The target is ferrous iron transport protein A from Clostridiaceae.

Target sequence: MLLSKAKLGETFIIEKVEGKEKIKKFLFSLGCFEGQQVTLISKLAGNYVINVKDSRYAIDEGMAKCITLKG

Starting minibinder sequence: GSIPRFGLFVNKKISEEDLLRLLEYARQQALEMVRSGRVITVTVSEDGARLPIVAEAVEDPRRRMSEEEALRIFDEAAELQRRLLREYKEANQ

A model of the two together, with the target as the first chain:
Amino acid sequence: MLLSKAKLGETFIIEKVEGKEKIKKFLFSLGCFEGQQVTLISKLAGNYVINVKDSRYAIDEGMAKCITLKG
Amino acid sequence: GSIPRFGLFVNKKISEEDLLRLLEYARQQALEMVRSGRVITVTVSEDGARLPIVAEAVEDPRRRMSEEEALRIFDEAAELQRRLLREYKEANQ
């Protein structure tokens, strides 16, 4: 399931991160990699507010499309 | 508990209206960090198709930061980001 399709407020496990190498490296630097927990906090102004570890990020659609969740 | 880091990874094609909504959200995250006793930095950077703004806690037990100072720092960074985005859009029309 794509991150963009996740139910708000629920925590998921990242299954895979795909896309251009630069985007993958960037998402990895945020802690977005296979096996990591992520919570979709809200959708705001066409962006996705996520919680990863102890940090919160707003990412755009292009970045969100690169993240596939288990489940 | 507050978060020690909030990043807004804005696409350069974002509308002004959407940007302002996201900046208000980010502003509140920065304020919450300072209300919890943190000292923060706010940075604007460029990353290809994006112009990120990041508020991040600084580990310095000798420093204190008022809410007014935090908002001033955030608003200065947000104004810079908005100016850079306008310049980008003008240059690429």
């Amino acid at each position: 399931m794509l991150l963009s399709k996740a139910k708000l407020g629920e925590t998921f496990i990242i299954e895979k991160v795909e896309g251009k190498e630069k985007i993958k490296k960037f998402l990895f630097s945020l802690g977005c990699f296979e096996g990591q927990q992520v919570t979709l906090i809200s959708k705001l102004a066409g962006n996705y507010v996520i919680n990863v570890k102890d940090s919160r990020y707003a990412i755009d659609e292009g970045m969100a499309k690169c993240i596939t969740l288990k489940g | 508990g507050s978060i020690p880091r909030f990043g807004l990874f804005v696409n350069k094609k974002i509308s002004e209206e959407d940007l302002l909504r996201l900046l208000e959200y980010a502003r509140q995250q920065a304020l919450e960090m300072v209300r919890s006793g943190r000292v923060i930095t706010v940075t604007v950077s460029e990353d290809g198709a994006r112009l990120p703004i990041v508020a991040e806690a600084v580990e310095d037990p000798r420093r204190r930061m008022s809410e007014e100072e935090a908002l001033r720092i955030f608003d200065e960074a947000a104004e810079l980001q908005r100016r850079l985005l306008r310049e980008y859009k003008e240059a690429n029309q």

All structures and binding outcomes described here are computed predictions, not measurements.

## Round 1: Ile3 and Phe9

In simulations of the complex, the binder with aspartate in place of Ile3 and tyrosine in place of Phe9 binds far less favorably than the starting design, which remains the working design.

Both positions lie on the binder's first strand, which pairs with a target strand. Phe9 nestles among the target's Phe26, Leu30, Tyr57 and Met63. Tyrosine keeps the backbone pairing but loses Leu30 and Tyr57, perhaps because its hydroxyl suits this greasy pocket poorly. Asp3 also gives up isoleucine's contact with target Arg56, so the blame may be shared.

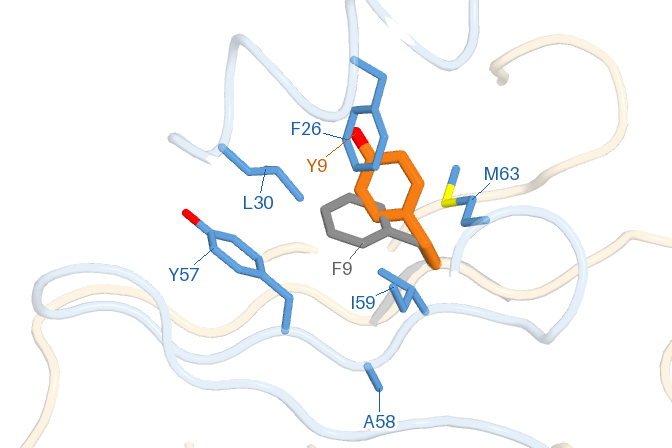
Tyrosine (orange) in place of Phe9 (gray), with target residues including Phe26, Leu30, Tyr57 and Met63 in blue. Dashes in these pictures mark polar contacts in a single prediction; only those that persist from model to model count as bonds in the text.

## Round 2: Ile3, Phe6 and Asp18

With leucine in place of Ile3, tyrosine in place of Phe6 and methionine in place of Asp18, predicted affinity goes down, and none is kept.

Leu3 slips off target Arg56, while Tyr6 holds Arg56 but loses target Tyr57. Met18, on the first helix, meets target Ala45 as aspartate does, so the strand replacements look the likelier cause.

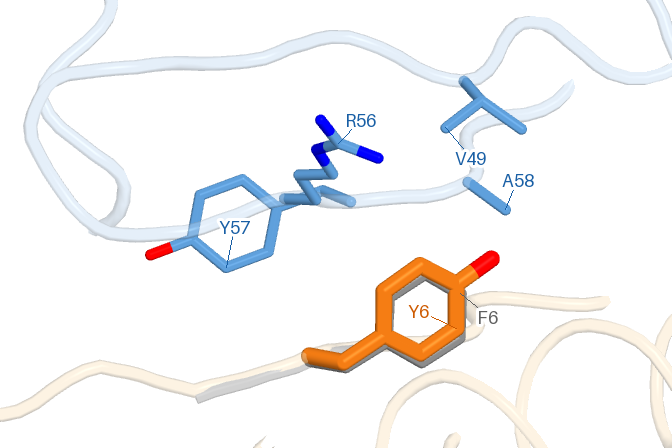
Tyrosine in place of Phe6, near target Val49, Arg56, Tyr57 and Ala58.

## Round 3: Arg21, Tyr25 and Arg50

Introduce glutamine in place of Arg21, arginine in place of Tyr25 and isoleucine in place of Arg50, and you get a steep decline in predicted binding.

The variant cannot be placed reliably, leaving only the old contacts to reason from. Arg21 merely grazes the target, but Tyr25 lies across target Leu44, Val49 and Arg56, where arginine would bring like charges together. Isoleucine also cannot reproduce Arg50's salt bridge to target Asp60.

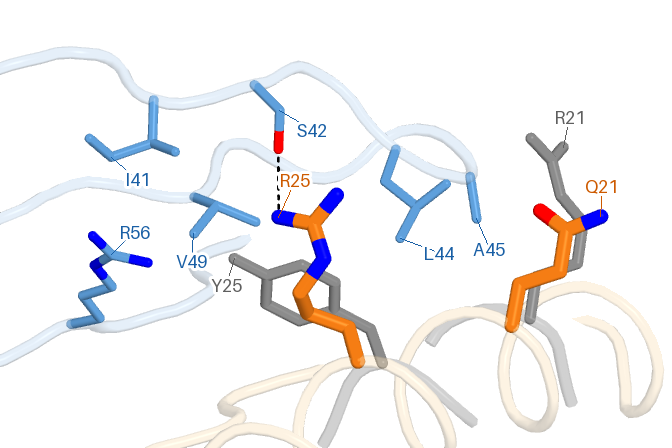
Arginine in place of Tyr25 and glutamine in place of Arg21, with target Leu44, Ala45, Val49 and Arg56.

## Round 4: Pro4, Arg21 and Arg50

Should the binder adopt valine in place of Pro4 and glutamate in place of both Arg21 and Arg50, the target is expected to be held much more weakly.

Val4 still touches target Asp54, and Glu21 settles closer against target Leu44 and Ala45. Glu50, however, loses the salt bridge to target Asp60. Putting an acid near that acid is a plausible cost, though it is not tested alone.

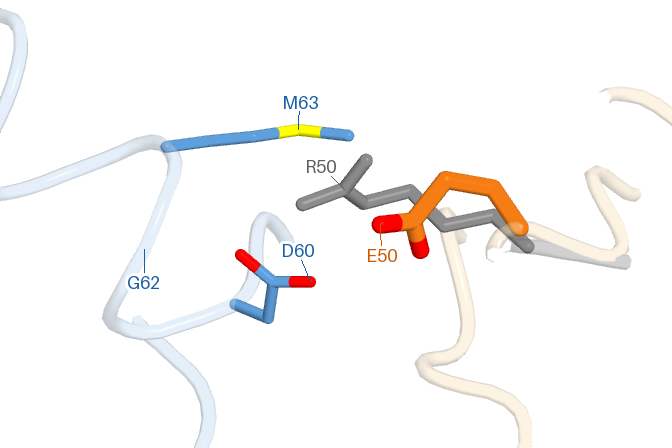
Glutamate in place of Arg50, beside target Asp60, Gly62 and Met63.

## Round 5: Ile14 and Ile53

Incorporating arginine in place of Ile14 and methionine in place of Ile53 is predicted to boost affinity, and both enter the working design.

From its loop, Ile14 only brushes target Asn47. Arginine, longer and rich in hydrogen-bond donors, bonds to Asn47 and to the target backbone at Ala45 and Gly46. Position 53 makes no lasting target contact either way, so Arg14 is the more probable contributor.

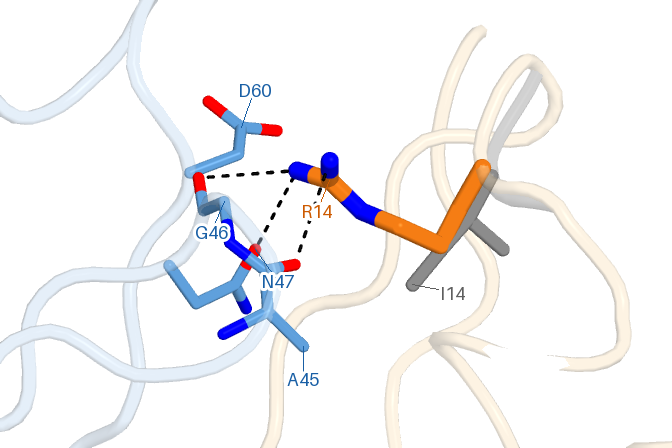
Arginine in place of Ile14, with target Ala45, Gly46, Asn47 and Asp60.

## Round 6: Arg5, Phe9 and Gln29

Carrying leucine in place of both Arg5 and Phe9, and aspartate in place of Gln29, the binder is predicted to be far weaker than the working design.

No dependable bound arrangement emerges. Arg5 normally leans on target Tyr57, and Gln29 hydrogen-bonds to target Arg56; shorter side chains may reach neither. Leu9 may also underfill the pocket that the phenyl ring occupies.

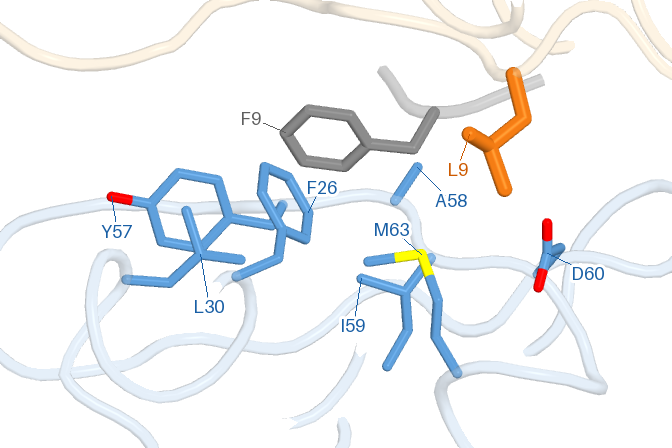
Leucine in place of Phe9, overlaid on the earlier design's pose among target Phe26, Leu30, Tyr57 and Met63.

## Round 7: Leu22, Tyr25 and Asp47

In simulations, the variant with isoleucine in place of Leu22, valine in place of Tyr25 and glutamate in place of Asp47 binds far less favorably than the working design.

Its position on the target is uncertain. Leu22 and Tyr25 together cover target Leu44, and their beta-branched replacements suit a helix less well and probably leave gaps. Glu47 keeps the charge that pairs Asp47 with target Lys22, making it the milder suspect.

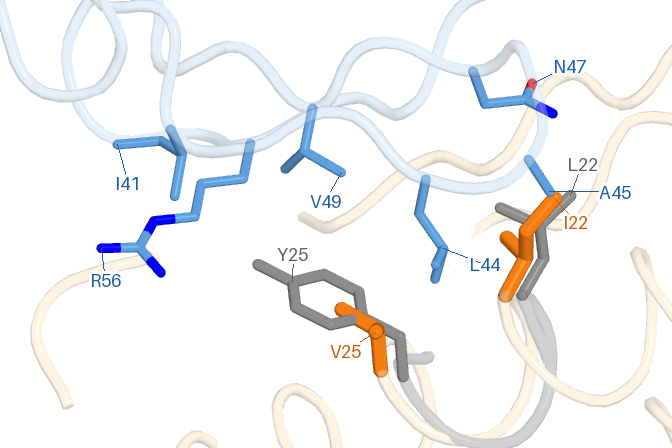
Isoleucine in place of Leu22 and valine in place of Tyr25, with target Leu44, Ala45, Val49 and Arg56.

## Round 8: Pro4

With arginine in place of Pro4, computed affinity goes up, and the replacement is carried forward.

Proline simply rests against target Asp54. Arginine keeps that contact and adds a salt bridge and a backbone hydrogen bond to the same residue. The gain belongs to this lone replacement, and may reflect the complementary charge, a backbone freed from proline's ring, or both.

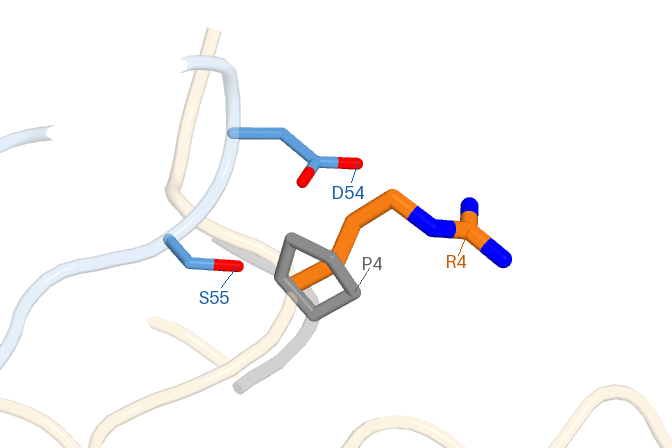
Arginine in place of Pro4, beside target Asp54 and Ser55.

## Round 9: Ala49, Pro52 and Glu90

Introduce serine in place of Ala49, glutamate in place of Pro52 and alanine in place of Glu90, and you get an improvement in modelled binding. All three join the working design.

None holds a persistent target contact before or after, so direct interactions do not explain the gain. The first strand does adjust: Phe9 gains backbone hydrogen bonds to target Asn47 and Asp60, and Arg5 to target Ser55, while Ile3 and Arg4 loosen from target Asp54.

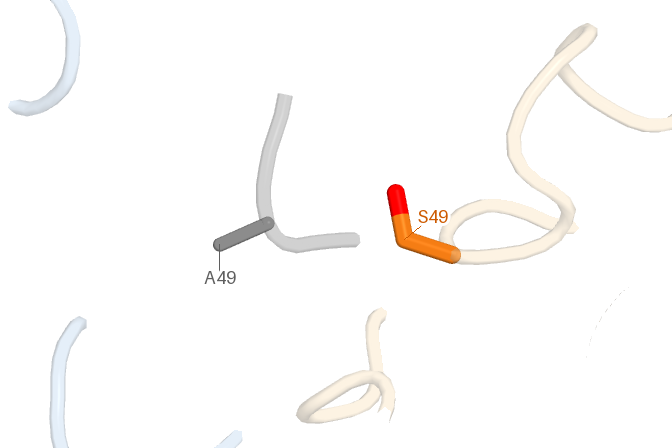
Serine in place of Ala49, with the old binder overlaid on the new pose and no target residue close enough to draw.

## Round 10: Ser2 and Arg82

Should the binder adopt proline in place of Ser2 and glutamate in place of Arg82, the target is expected to be held about equally tightly. The working design stays as it is.

Neither position engages the target in either form. Elsewhere, the binder's Ile3 and Gln29 regain target Arg56 and Arg5 loses its bond to target Ser55, with no evident net effect.

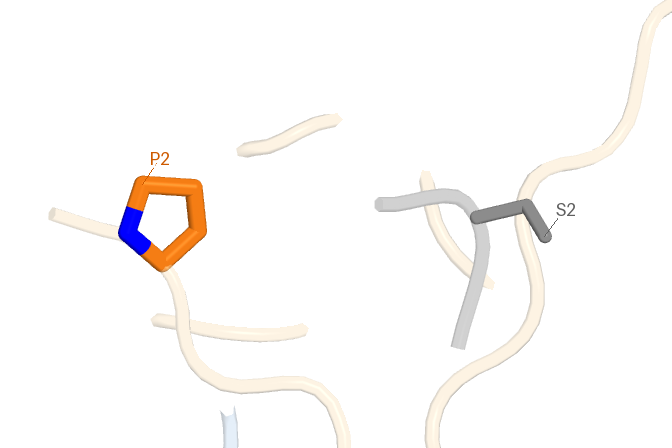
Proline in place of Ser2, with the old binder overlaid on the new pose and no target residue within drawing range.

## Round 11: Arg14 and Gln29

Incorporating isoleucine in place of Arg14 and glutamate in place of Gln29 is predicted to reduce affinity, so both are dropped.

Returning to isoleucine removes the hydrogen bonds to target Ala45, Gly46 and Asn47. Glu29 turns a faint contact with target Arg56 into a salt bridge, apparently without compensating. With Met53 still present, this strengthens the case for Arg14.

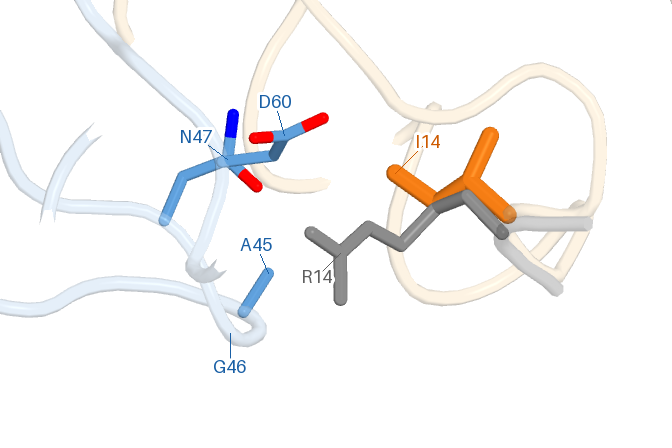
Isoleucine in place of Arg14, with target Ala45, Gly46, Asn47 and Asp60.

## Round 12: Arg5, Leu8 and Arg14

Carrying leucine in place of Arg5, aspartate in place of Leu8 and lysine in place of Arg14, the binder is predicted to be much weaker than the working design.

The complex is too uncertain to show new contacts. Arg5 bonds through its backbone to target Arg56, and Leu8 only skims target Asn47 and Ala58. Aspartate, a poor strand former, could upset this strand, while lysine may not reproduce Arg14's spread of hydrogen bonds.

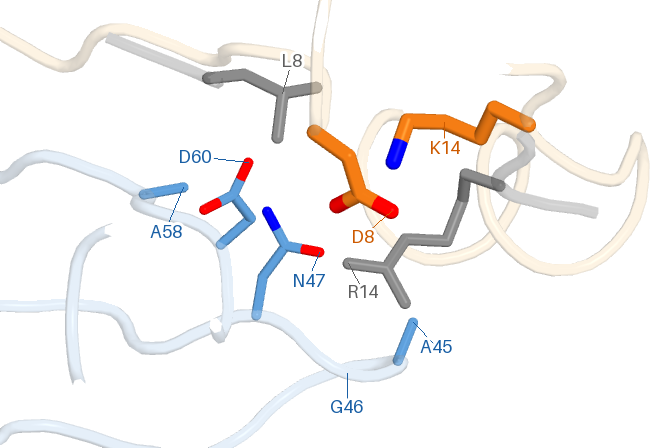
Lysine in place of Arg14 and aspartate in place of Leu8, with target Ala45, Gly46, Asn47 and Ala58.

## Round 13: Leu8, Arg21 and Tyr25

In simulations, the variant with isoleucine in place of Leu8, glutamate in place of Arg21 and phenylalanine in place of Tyr25 binds far less favorably than the working design.

Phe25 still covers target Leu44 and Val49 but loses tyrosine's contact and hydrogen bond with target Arg56, suggesting that the hydroxyl matters. Ile8 stays peripheral and Glu21 adds contact with Leu44. The binder's Phe9 also loses target Asn47 and Ile59, so the cause may be mixed.

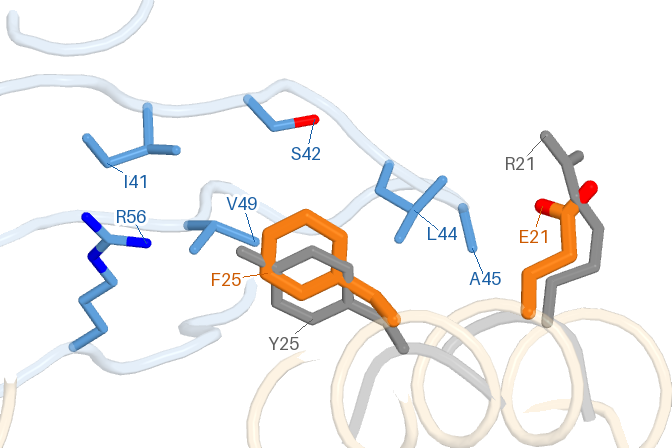
Phenylalanine in place of Tyr25 and glutamate in place of Arg21, with target Leu44, Ala45, Val49 and Arg56.

## Round 14: Leu8 and Phe9

With phenylalanine in place of Leu8 and tyrosine in place of Phe9, predicted affinity drops sharply.

Phe8 sits more snugly against target Ala58, but Tyr9 loses target Phe26, Leu30, Tyr57 and Ile59 and lies against Asp60 and Met63. As in round 1, the pocket appears to reject the hydroxyl, although neither round isolates it.

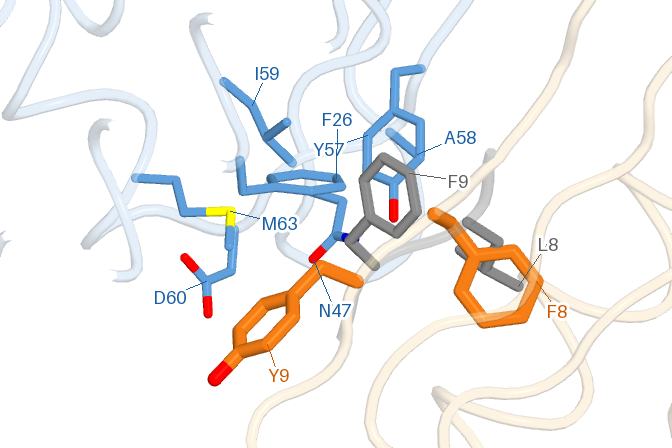
Tyrosine in place of Phe9 and phenylalanine in place of Leu8, with target Phe26, Tyr57, Ala58 and Met63.

## Round 15: Arg4, Arg50 and Met65

Introduce valine in place of Arg4, glutamate in place of Arg50 and leucine in place of Met65, and you get a large decline in computed binding.

Arg4 by now only grazes target Asp54, as does valine, and position 65 stays off the interface. Arg50 now rests on target Phe26, which glutamate scarcely reaches. These modest changes hardly explain the size of the drop; losing positive charge near target Asp54 and Asp60 may contribute.

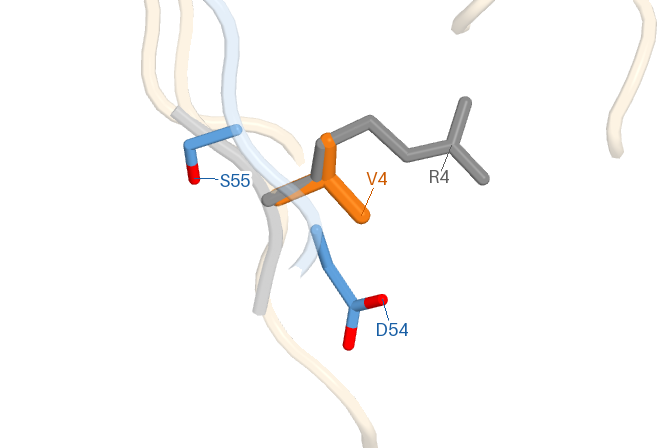
Valine in place of Arg4, beside target Asp54 and Ser55.

## Round 16: Arg4, Leu22 and Arg50

Should the binder adopt lysine in place of Arg4, glutamate in place of Leu22 and proline in place of Arg50, the target is expected to be held far more weakly.

No trustworthy complex results. Lys4 preserves the charge, but Glu22 would press a carboxylate against the nonpolar target Leu44 and Ala45. Pro50 removes the arginine lying on target Phe26 and could distort the binder's third strand.

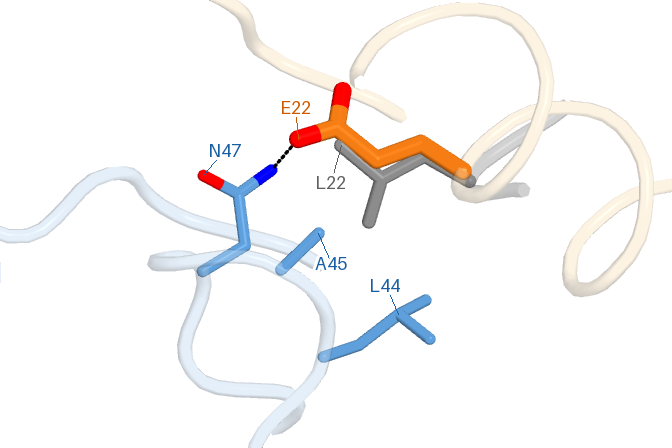
Glutamate in place of Leu22, with target Leu44, Ala45 and Asn47.

## Round 17: Asp18 and Arg21

Incorporating methionine in place of Asp18 and tyrosine in place of Arg21 is predicted to reduce affinity, and neither is kept.

Both original residues touch target Ala45. Methionine maintains that contact, whereas tyrosine only brushes Ala45 and neighboring Leu44. That loosening may matter, but Met18 also features in round 2's decline and cannot be cleared.

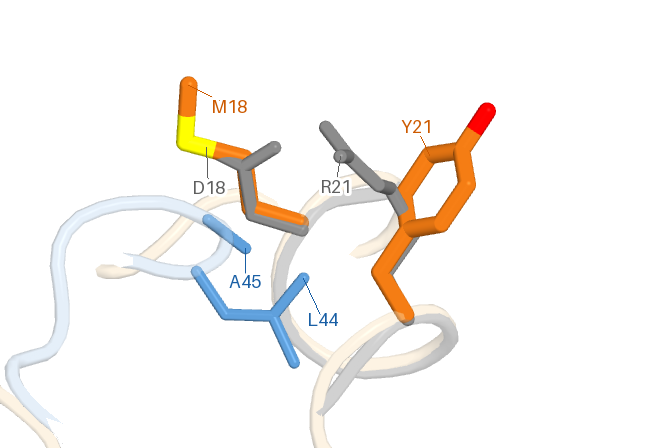
Tyrosine in place of Arg21 and methionine in place of Asp18, beside target Leu44 and Ala45.

## What the target wants

The best design is the working design from round 9, predicted to bind far better than the start. It carries Arg4, Arg14, Ser49, Glu52, Met53 and Ala90.

Final sequence: GSIRRFGLFVNKKRSEEDLLRLLEYARQQALEMVRSGRVITVTVSEDGSRLEMVAEAVEDPRRRMSEEEALRIFDEAAELQRRLLREYKAANQ

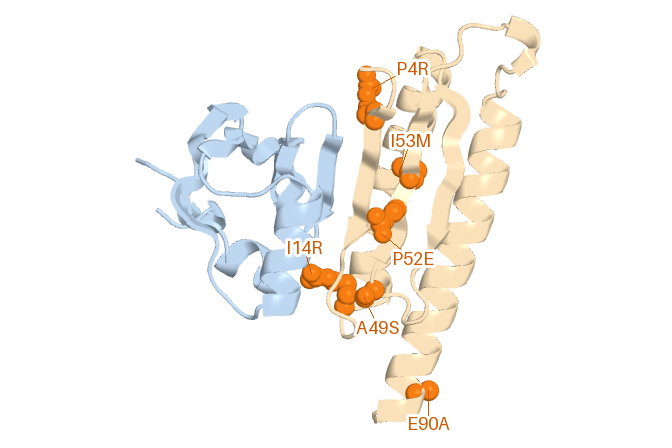
The final complex, with the target pale blue, the binder pale orange and side chains that differ from the start as orange spheres.

The predictions favor a binder strand whose backbone at Arg5, Gly7 and Phe9 pairs with target Arg56, Ala58 and Asp60, seating a plain phenyl ring at position 9 in the hydrophobic pocket. On the binder's helix, they favor nonpolar Leu22 and aromatic Tyr25 over target Leu44, with the tyrosine hydroxyl available to target Arg56. Arginine is preferred at binder position 14 to hydrogen-bond to target Ala45 through Asn47, at position 4 near target Asp54, and probably at position 50 near target Phe26 and Asp60.

They disfavor tyrosine or leucine at binder position 9, an acid at 22 or 50, and giving up Tyr25 or Arg14. These warnings all come from combined replacements, so they are firmest where the pattern repeats, as it does at positions 9, 14, 25 and 50.